Interviewer: The target is a bacterial OB-fold domain-containing protein from Pseudomonadota.

Target sequence: MKTAAQSLIVLALTAFTLPSTAMSAELVTVADLHAKRSELGGKQVTVTGQVVKVNNDIMKRNFIHMQDGTGSGKTGKVIFTSQETAKVGDEISATGTVKLDVDFGMGYFYPVLVEKAAFKPAK

Starting nanobody, numbered sequentially along the chain: QVQLVEYGGGSVQAGGYLRLSCVASGSISSLFITGWYRQAPGKERELVASILSDGDTNYADSVKGRFTISRDNAKNTVYLQMNSLKPEDTAVYYCAAISFSSRTPNYWGQGTQVTVSS

This is the structural model for those sequences.
């Protein structure tokens, strides 16, 4: 069973010669994004949650802070940067690229954030 | 260009309090982070507290619960309220700021002396 599954997976690899888009953005929680950040660096992720803070026009982009009820303290929120914006209280699905070890200086260091995000209303 | 000037330093007994002010002038809309460093004799300059343009704050562990940073945008001033002062807080306190395009402080005040006697 396991050996047969490996063989079938290898043969199916020809069906996904598509670029990383066939691997589409991984749905993650805020807590998992923090906990698994080393594995997620550079990958596309989607988080669904609520906007809790918005800072527009910072370094030519918007900073959208989201939570989804997972995690706690510093692991309960994540920043999305984007050319798009949102309003505090919005329920959105945010998709972007994970960036690690972002240092803004003077004690503002973020082990993980998500850049170049696009937003859609949550269902 | 931005100029930063510190006020409010002085001498106080242990357990006392002081409030420092950092008044900014010039092109201050470019500032992203403003904060306070301190340097005691024979020690390296260390970050004490900082505040983002959106009001988020950060503190060194050694001052948490005793110091409060705040901002008054109408006066272009950042404050450091220092309570429960200890002799170990004796240092020159410097206001510093980072513009939106920098990773290290690129504006510094001249410093103000704080002396806490036991």
């Amino acid at each position: 069973m396991k050996t047969a599954a490996q063989s079938l997976i290898v043969l199916a690899l020809t069906a996904f010669t598509l670029p990383s888009t066939a691997m589409s953005a991984e749905l993650v929680t805020v807590a998992d994004l923090h906990a698994k950040r080393s594995e997620l660096g550079g990958k596309q992720v989607t988080v669904t949650g609520q906007v809790v803070k918005v800072n527009n026009d910072i370094m030519k982009r918007n900073f959208i802070h989201m939570q989804d009820g997972t995690g706690s303290g510093k692991t309960g929120k994540v920043i999305f940067t984007s050319q798009e914006t949102a309003k505090v209280g919005d329920e959105i699905s945010a998709t972007g690229t994970v960036k690690l070890d972002v240092d803004f200086g003077m004690g503002y260091f973020y082990p993980v954030l998500v850049e170049k995000a696009a937003f859609k209303p949550a269902k | 260009q931005v100029q930063l000037v510190e006020y409010g330093g002085g001498s106080v007994q242990a357990g006392g309090y002081l409030r420092l002010s950092c008044v900014a002038s010039g092109s201050i809309s470019s500032l992203f982070i403003t904060g306070w460093y301190r340097q005691a004799p024979g020690k390296e300059r260390e970050l004490v507290a900082s505040i983002l343009s959106d009001g988020d704050t950060n503190y060194a562990d050694s001052v948490k619960g005793r110091f409060t940073i705040s901002r008054d945008n109408a006066k272009n001033t950042v404050y450091l309220q220092m309570n429960s002062l200890k002799p170990e807080d004796t240092a020159v306190y410097y206001c510093a700021a980072i513009s939106f395009s920098s990773r290290t402080p690129n504006y510094w005040g001249q410093g103000t002396q704080v002396t806490v006697s036991s």

Designer: All structures and outcomes here are computed, and none has been tested experimentally.

Interviewer: The first trial puts tyrosine in place of Arg103, in the binder's CDR3 loop. What happens?

Designer: It scores about level with the starting design, which remains the incumbent. The arginine only grazes the target, whereas the tyrosine ring rests against target Met59 and Phe104. Binder Phe100 also gains contact with target Asp57 and a backbone hydrogen bond to Met59, but the extra contact brings no predicted advantage.

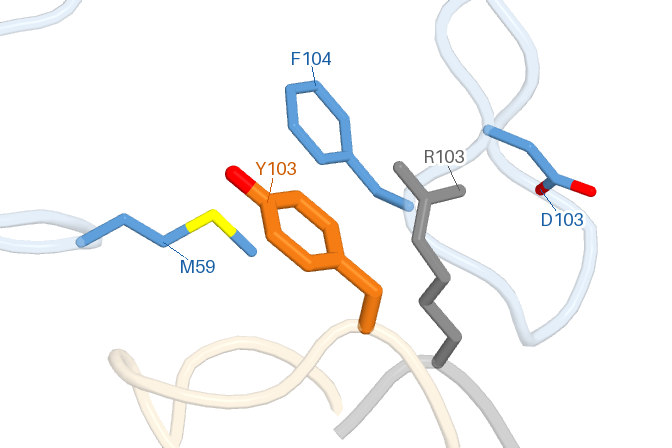
Tyrosine (orange) in place of Arg103 (gray), with target Met59, Asp103 and Phe104 in blue. Dashes in these pictures mark polar contacts in a single prediction; the text counts only contacts that most of the models share.

Interviewer: What about leucine in place of Ile98, also in CDR3?

Designer: Computed binding is essentially unchanged, so the isoleucine stays. It packs against target Gly105 and Met106, which leucine only brushes. The two are equally large and hydrophobic, so that may matter more here than a snug fit.

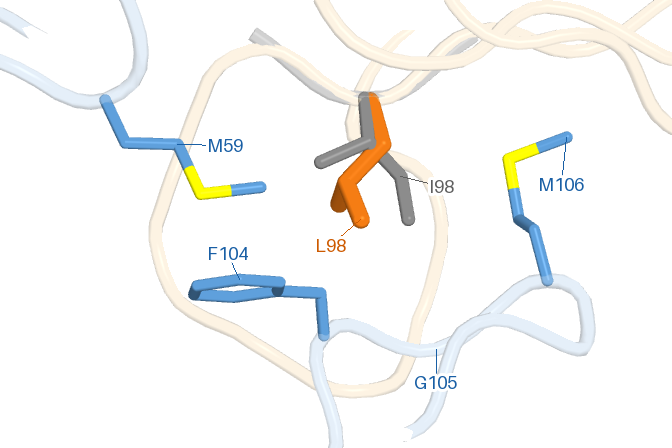
Leucine in place of Ile98, near target Phe104, Gly105 and Met106.

Interviewer: Next come two mutations: serine in place of Thr57 in CDR2, and isoleucine in place of Pro105 in CDR3.

Designer: The pair scores above the incumbent and replaces it. Position 57 still only skims target Tyr108, and isoleucine lies against target Met106 as proline did. Elsewhere, binder Asn58 gains a hydrogen bond to the target's Gly107 backbone, and binder Phe100 makes a backbone hydrogen bond with target Met59. These may contribute, but neither mutation can be credited alone.

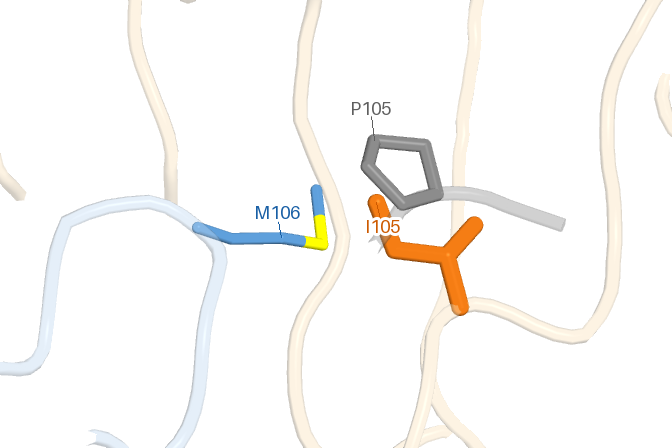
Isoleucine in place of Pro105, beside target Met106.

Interviewer: And asparagine in place of Asp54, in CDR2?

Designer: That is expected to hurt, and it is dropped. The aspartate forms a salt bridge with target Lys53, while the variant cannot be placed reliably on the target. Asparagine has nearly the same shape without the negative charge, which suggests that the charge matters.

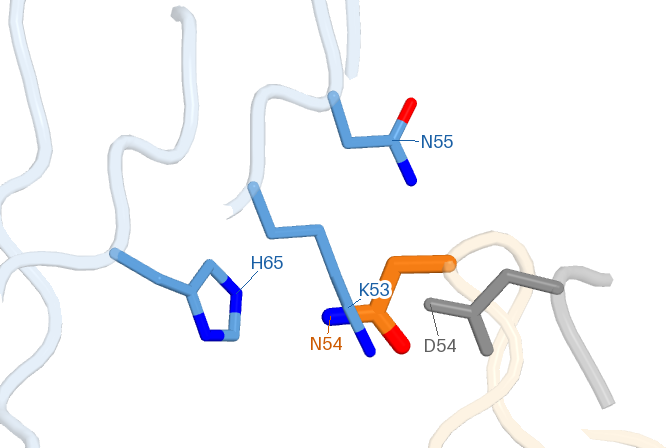
Asparagine in place of Asp54, with target Lys53, Asn55 and His65.

Interviewer: How about valine in place of Ile33 in CDR1, together with asparagine in place of Ser102 in CDR3?

Designer: Computed binding goes down, and the incumbent stands. Ile33 sits against the target's hydrophobic Phe104, Met106 and Tyr108, while Ser102 hardly reaches target Met59. The variant's position is too uncertain to compare contacts, and either mutation, or the combination, could be responsible.

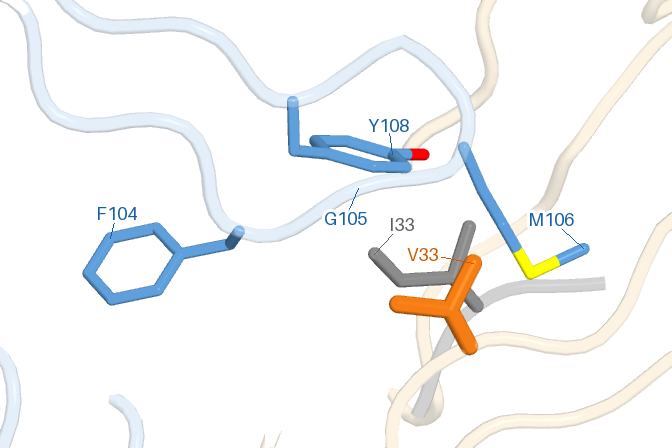
Valine in place of Ile33, with target Phe104, Met106 and Tyr108.

Interviewer: Back in CDR3, what does arginine in place of Ile105 do?

Designer: It scores far above the incumbent and takes over. The isoleucine touched target Met106, yet the arginine has no lasting contact with the target, so its own contacts don't explain the gain.

The rest of the interface shifts. Binder Asp54 trades its packing on target Lys53 for Ile58, binder Asp56 gains a hydrogen bond to target Asn55, and binder Phe100 settles against target Met59. Binder Phe32 loses contact with target Ile58, and binder Leu52 loses a backbone hydrogen bond to target Tyr108. The arginine may act indirectly, by changing how the loops sit.

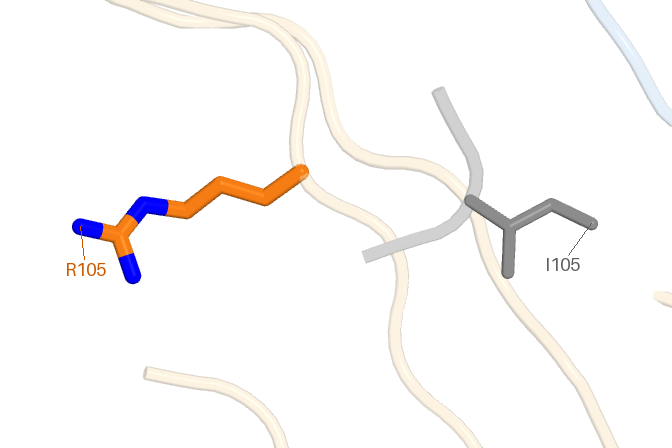
Arginine in place of Ile105, with no target residue near enough to be drawn.

Interviewer: Now CDR2 gets tryptophan in place of Ser53 and methionine in place of Asn58.

Designer: Together they are expected to hurt badly, and neither is kept. Tryptophan reaches target Asn55 and Ile58, covering more than serine did. Methionine lies against target Gly107 and Tyr108 but cannot make the asparagine's hydrogen bond to the Gly107 backbone. Binder Asp54 pairs with target Lys53 but leaves Ile58, and binder Asp56 loses its bond to target Asn55. Added bulk and lost hydrogen bonds are both plausible causes.

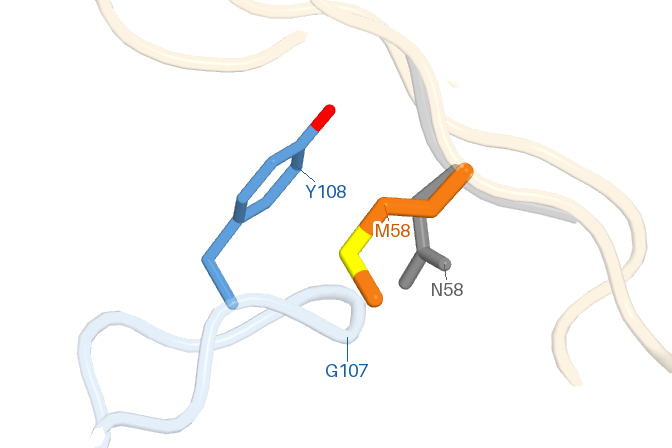
Methionine in place of Asn58, beside target Gly107 and Tyr108.

Interviewer: What follows from serine in place of Thr34, in CDR1?

Designer: Computed binding falls sharply, so threonine stays. Both residues make only glancing contact with target Met106, but binder Asp54 comes off target Ile58, and the bond from binder Asp56 to target Asn55 disappears. Threonine's extra methyl group may support the binder's own structure, and through it the position of CDR2.

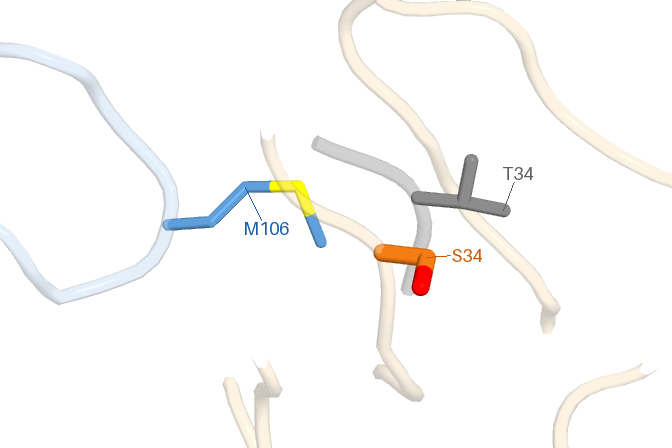
Serine in place of Thr34, near target Met106.

Interviewer: And phenylalanine in place of Asp54, in CDR2?

Designer: This scores far below the incumbent and is discarded. The aspartate hydrogen-bonds to target Asn55 and touches Ile58. The ring leans on target Asn55 and Phe63 but cannot supply that bond, and binder Asp56 loses its own bond to Asn55. Binder Ser50 and Leu52 gain backbone hydrogen bonds to target Tyr108, which apparently cannot make up for losing a small, charged residue here.

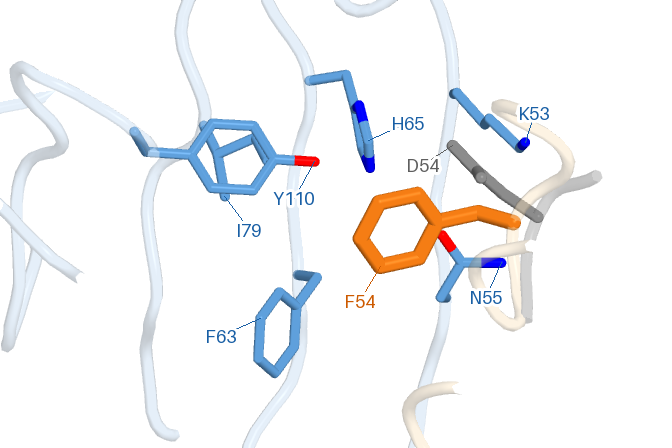
Phenylalanine in place of Asp54, with target residues including Lys53, Asn55 and Phe63.

Interviewer: Suppose it is threonine in place of Asp54, with serine in place of Ala96 at the base of CDR3?

Designer: Computed binding drops steeply, and the incumbent is retained. Threonine keeps both the hydrogen bond to target Asn55 and the contact with Ile58, and serine, like alanine, scarcely meets target Met106. The contacts therefore offer little explanation. The missing charge would fit the earlier results at position 54, but the serine could also be responsible.

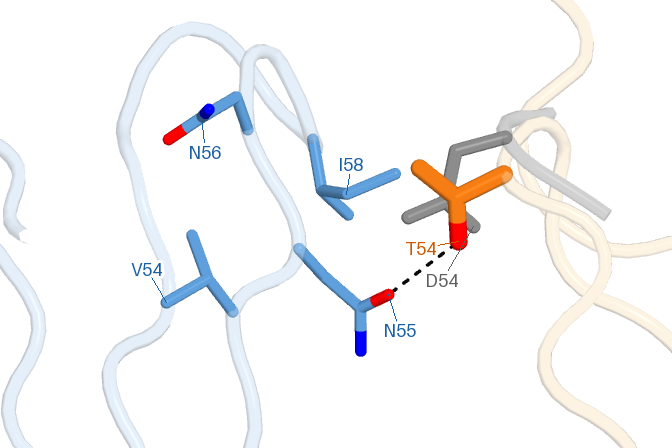
Threonine in place of Asp54, with target Asn55 and Ile58.

Interviewer: What about valine in place of Ile33, this time alone?

Designer: It is expected to help, and this design becomes the incumbent. The shorter side chain keeps contact with target Met106 and Tyr108 and gives up Phe104. It may fit this hydrophobic patch more comfortably, though the contacts don't establish why. The earlier pairing included Asn102 and lacked Arg105, so either difference could account for the contrast.

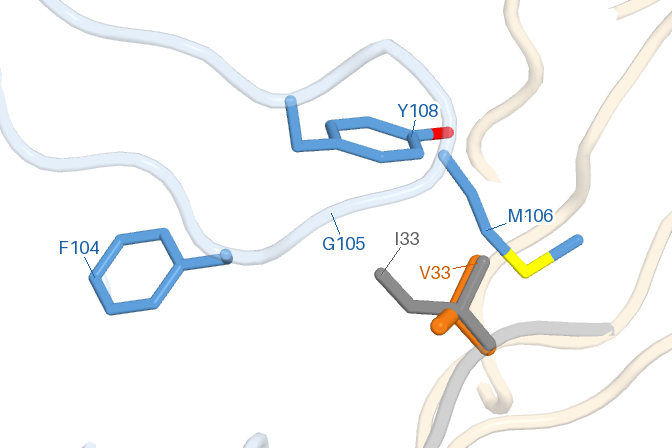
Valine in place of Ile33, near target Phe104, Met106 and Tyr108.

Interviewer: Then arginine in place of Ala96, in CDR3?

Designer: That scores well below the incumbent, so alanine remains. Arginine reaches target Met106, and binder Phe100 picks up target Phe104. However, binder Asp54 loses target Ile58, and binder Asp56 loses its bond to target Asn55. A long, charged side chain probably sits poorly by the hydrophobic methionine. Serine here was also part of a losing design, so polarity may be unwelcome too.

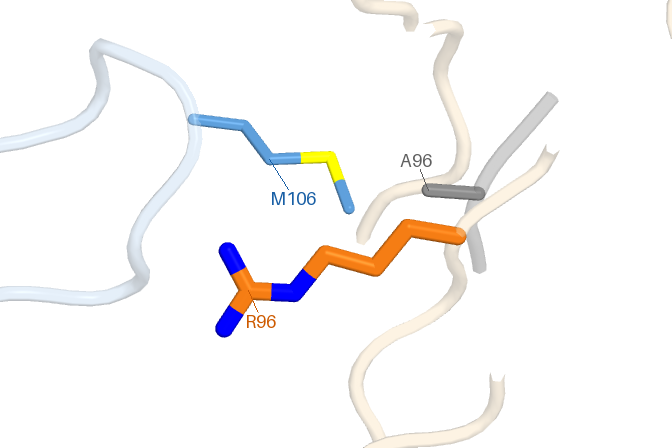
Arginine in place of Ala96, beside target Met106.

Interviewer: How does tryptophan in place of Asn58 fare, in CDR2?

Designer: It is expected to hurt a great deal and is not carried forward. The ring covers target Gly107 and Tyr108, but the hydrogen bond to the Gly107 backbone is gone, as it was with methionine. Binder Asp54 again swaps target Ile58 for a salt bridge to Lys53, binder Asp56 lets go of target Asn55, and binder Ile98 leaves target Gly105. A compact polar group seems to suit this exposed backbone better than a large hydrophobic one.

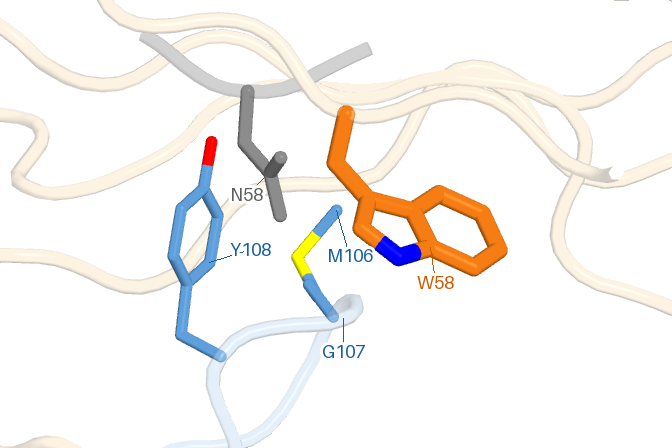
Tryptophan in place of Asn58, with target Met106, Gly107 and Tyr108.

Interviewer: And glutamine in place of Asp56, in the same loop?

Designer: Computed binding goes far down, and the aspartate is kept. It makes a salt bridge with target Lys53, a hydrogen bond to Asn55 and a backbone hydrogen bond to Tyr108. The variant has no dependable modelled position, but a longer, neutral glutamine would forfeit the salt bridge and probably strain the other bonds.

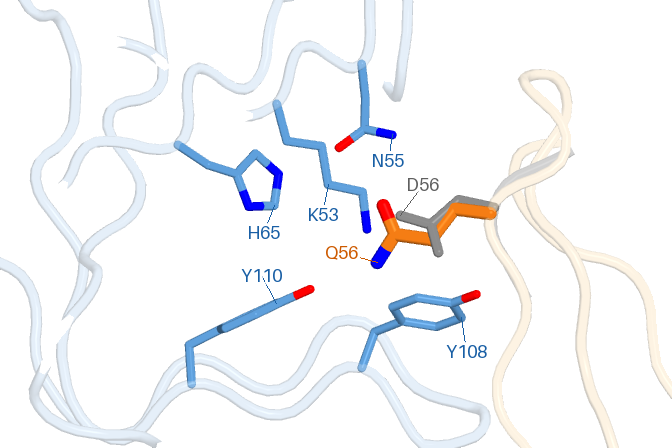
Glutamine in place of Asp56, overlaid on the earlier pose with target Lys53, Asn55 and Tyr108.

Interviewer: What does leucine in place of Asp54 give?

Designer: A design that scores far below the incumbent and is set aside. How it would meet the target is unclear. Leucine resembles aspartate in outline but offers neither its charge nor its hydrogen bond to target Asn55. Every replacement tried here is neutral, which again points toward charge.

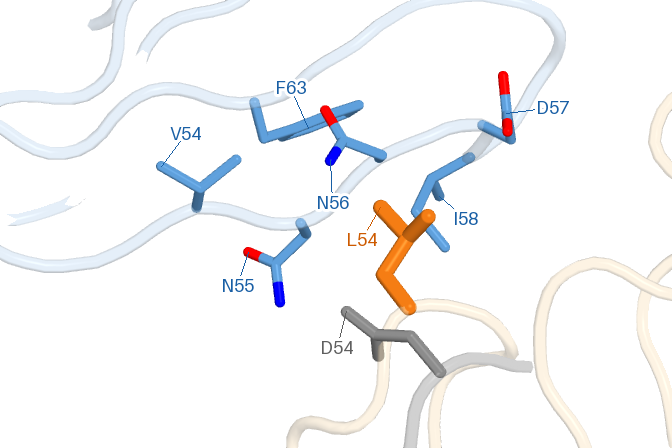
Leucine in place of Asp54, overlaid on the earlier pose with target Asn55, Ile58 and Phe63.

Interviewer: Still in CDR2, what about tyrosine in place of Leu52?

Designer: The mutation is expected to hurt substantially, so leucine stays. It nestles against target Ile58 and Tyr108, while the variant finds no convincing placement. A rigid ring with a polar tip may be too large for that hydrophobic space.

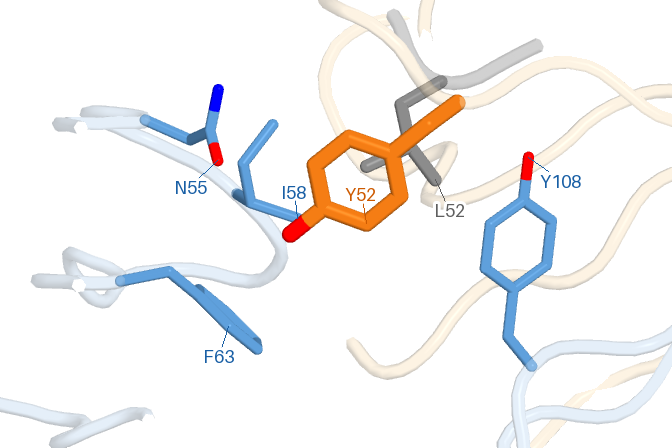
Tyrosine in place of Leu52, with target Ile58, Phe63 and Tyr108.

Interviewer: And proline in place of Gly35, in CDR1?

Designer: Computed binding plunges, and the incumbent holds. Glycine only just reaches target Met106, and the variant's contacts cannot be trusted. Proline restricts the backbone and removes its amide hydrogen, so it may distort the binder or crowd the methionine.

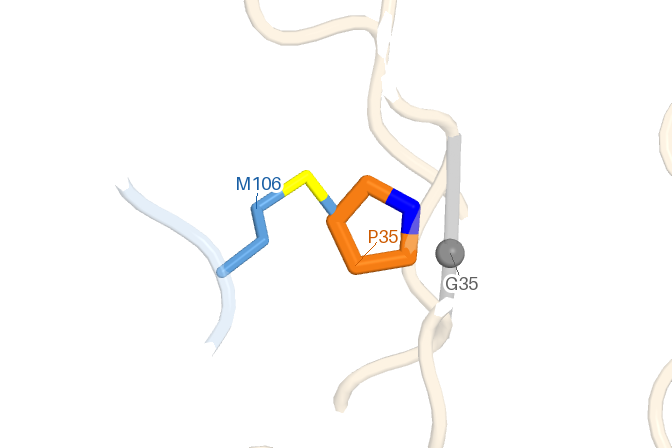
Proline in place of Gly35, overlaid on the earlier pose with target Met106.

Interviewer: In CDR3, how do leucine in place of Phe100 and aspartate in place of Ser101 fare together?

Designer: They score far below the incumbent, and both are dropped. Leucine still packs against target Met59. Serine lightly touched target Lys60, but aspartate forms no salt bridge with it and only brushes Met59. Binder Asp56 also loses its bond to target Asn55. The smaller hydrophobic side chain or the new charge could be the cause.

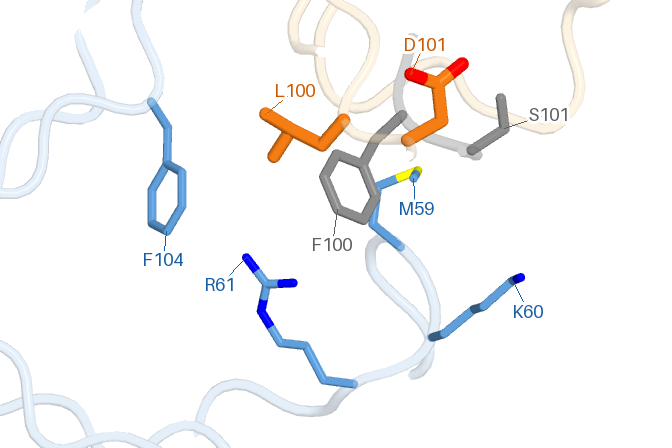
Leucine in place of Phe100 and aspartate in place of Ser101, with target Met59, Lys60 and Phe104.

Interviewer: Which design is best overall?

Designer: The one with valine in place of Ile33, serine in place of Thr57 and arginine in place of Pro105. It scores far above the start, and its interface is predicted with moderate confidence.

Final sequence: QVQLVEYGGGSVQAGGYLRLSCVASGSISSLFVTGWYRQAPGKERELVASILSDGDSNYADSVKGRFTISRDNAKNTVYLQMNSLKPEDTAVYYCAAISFSSRTRNYWGQGTQVTVSS

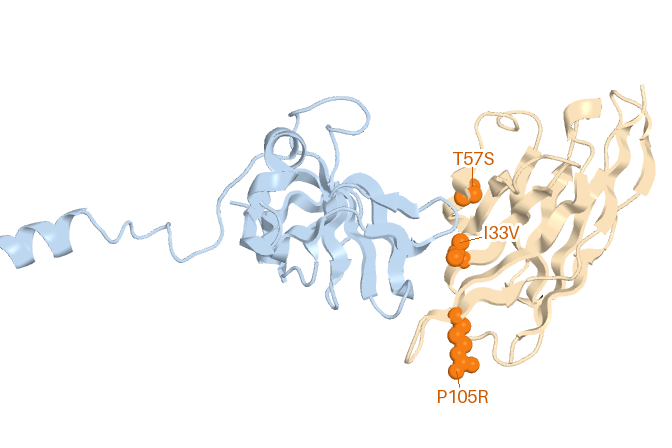
The final complex, with the target pale blue, the binder pale orange and the changed side chains as orange spheres.

Interviewer: So what does this target want from a binder?

Designer: The predictions favor a hydrophobic cradle with precise polar contacts beside it. Binder Val33, Tyr37, Leu47, Ser50 and Ile98 surround target Met106, with Ser50 bonding to its backbone. Binder Leu52 meets target Ile58 and Tyr108, and binder Phe32 and Phe100 cover target Met59, with Phe32 also reaching Ile58 and Phe104.

In CDR2, they favor short, acidic Asp54 and Asp56 facing target Asn55, with Asp56 also pairing with target Lys53. They also favor the binder's small, polar Asn58 at the target's Gly107 backbone. Arginine is preferred at binder position 105, although it has no stable target contact.

They argue against neutralizing either aspartate, adding bulk at binder positions 52, 58 or 96, or disturbing binder Thr34 and Gly35. Simply touching more of the target does not reliably raise predicted binding.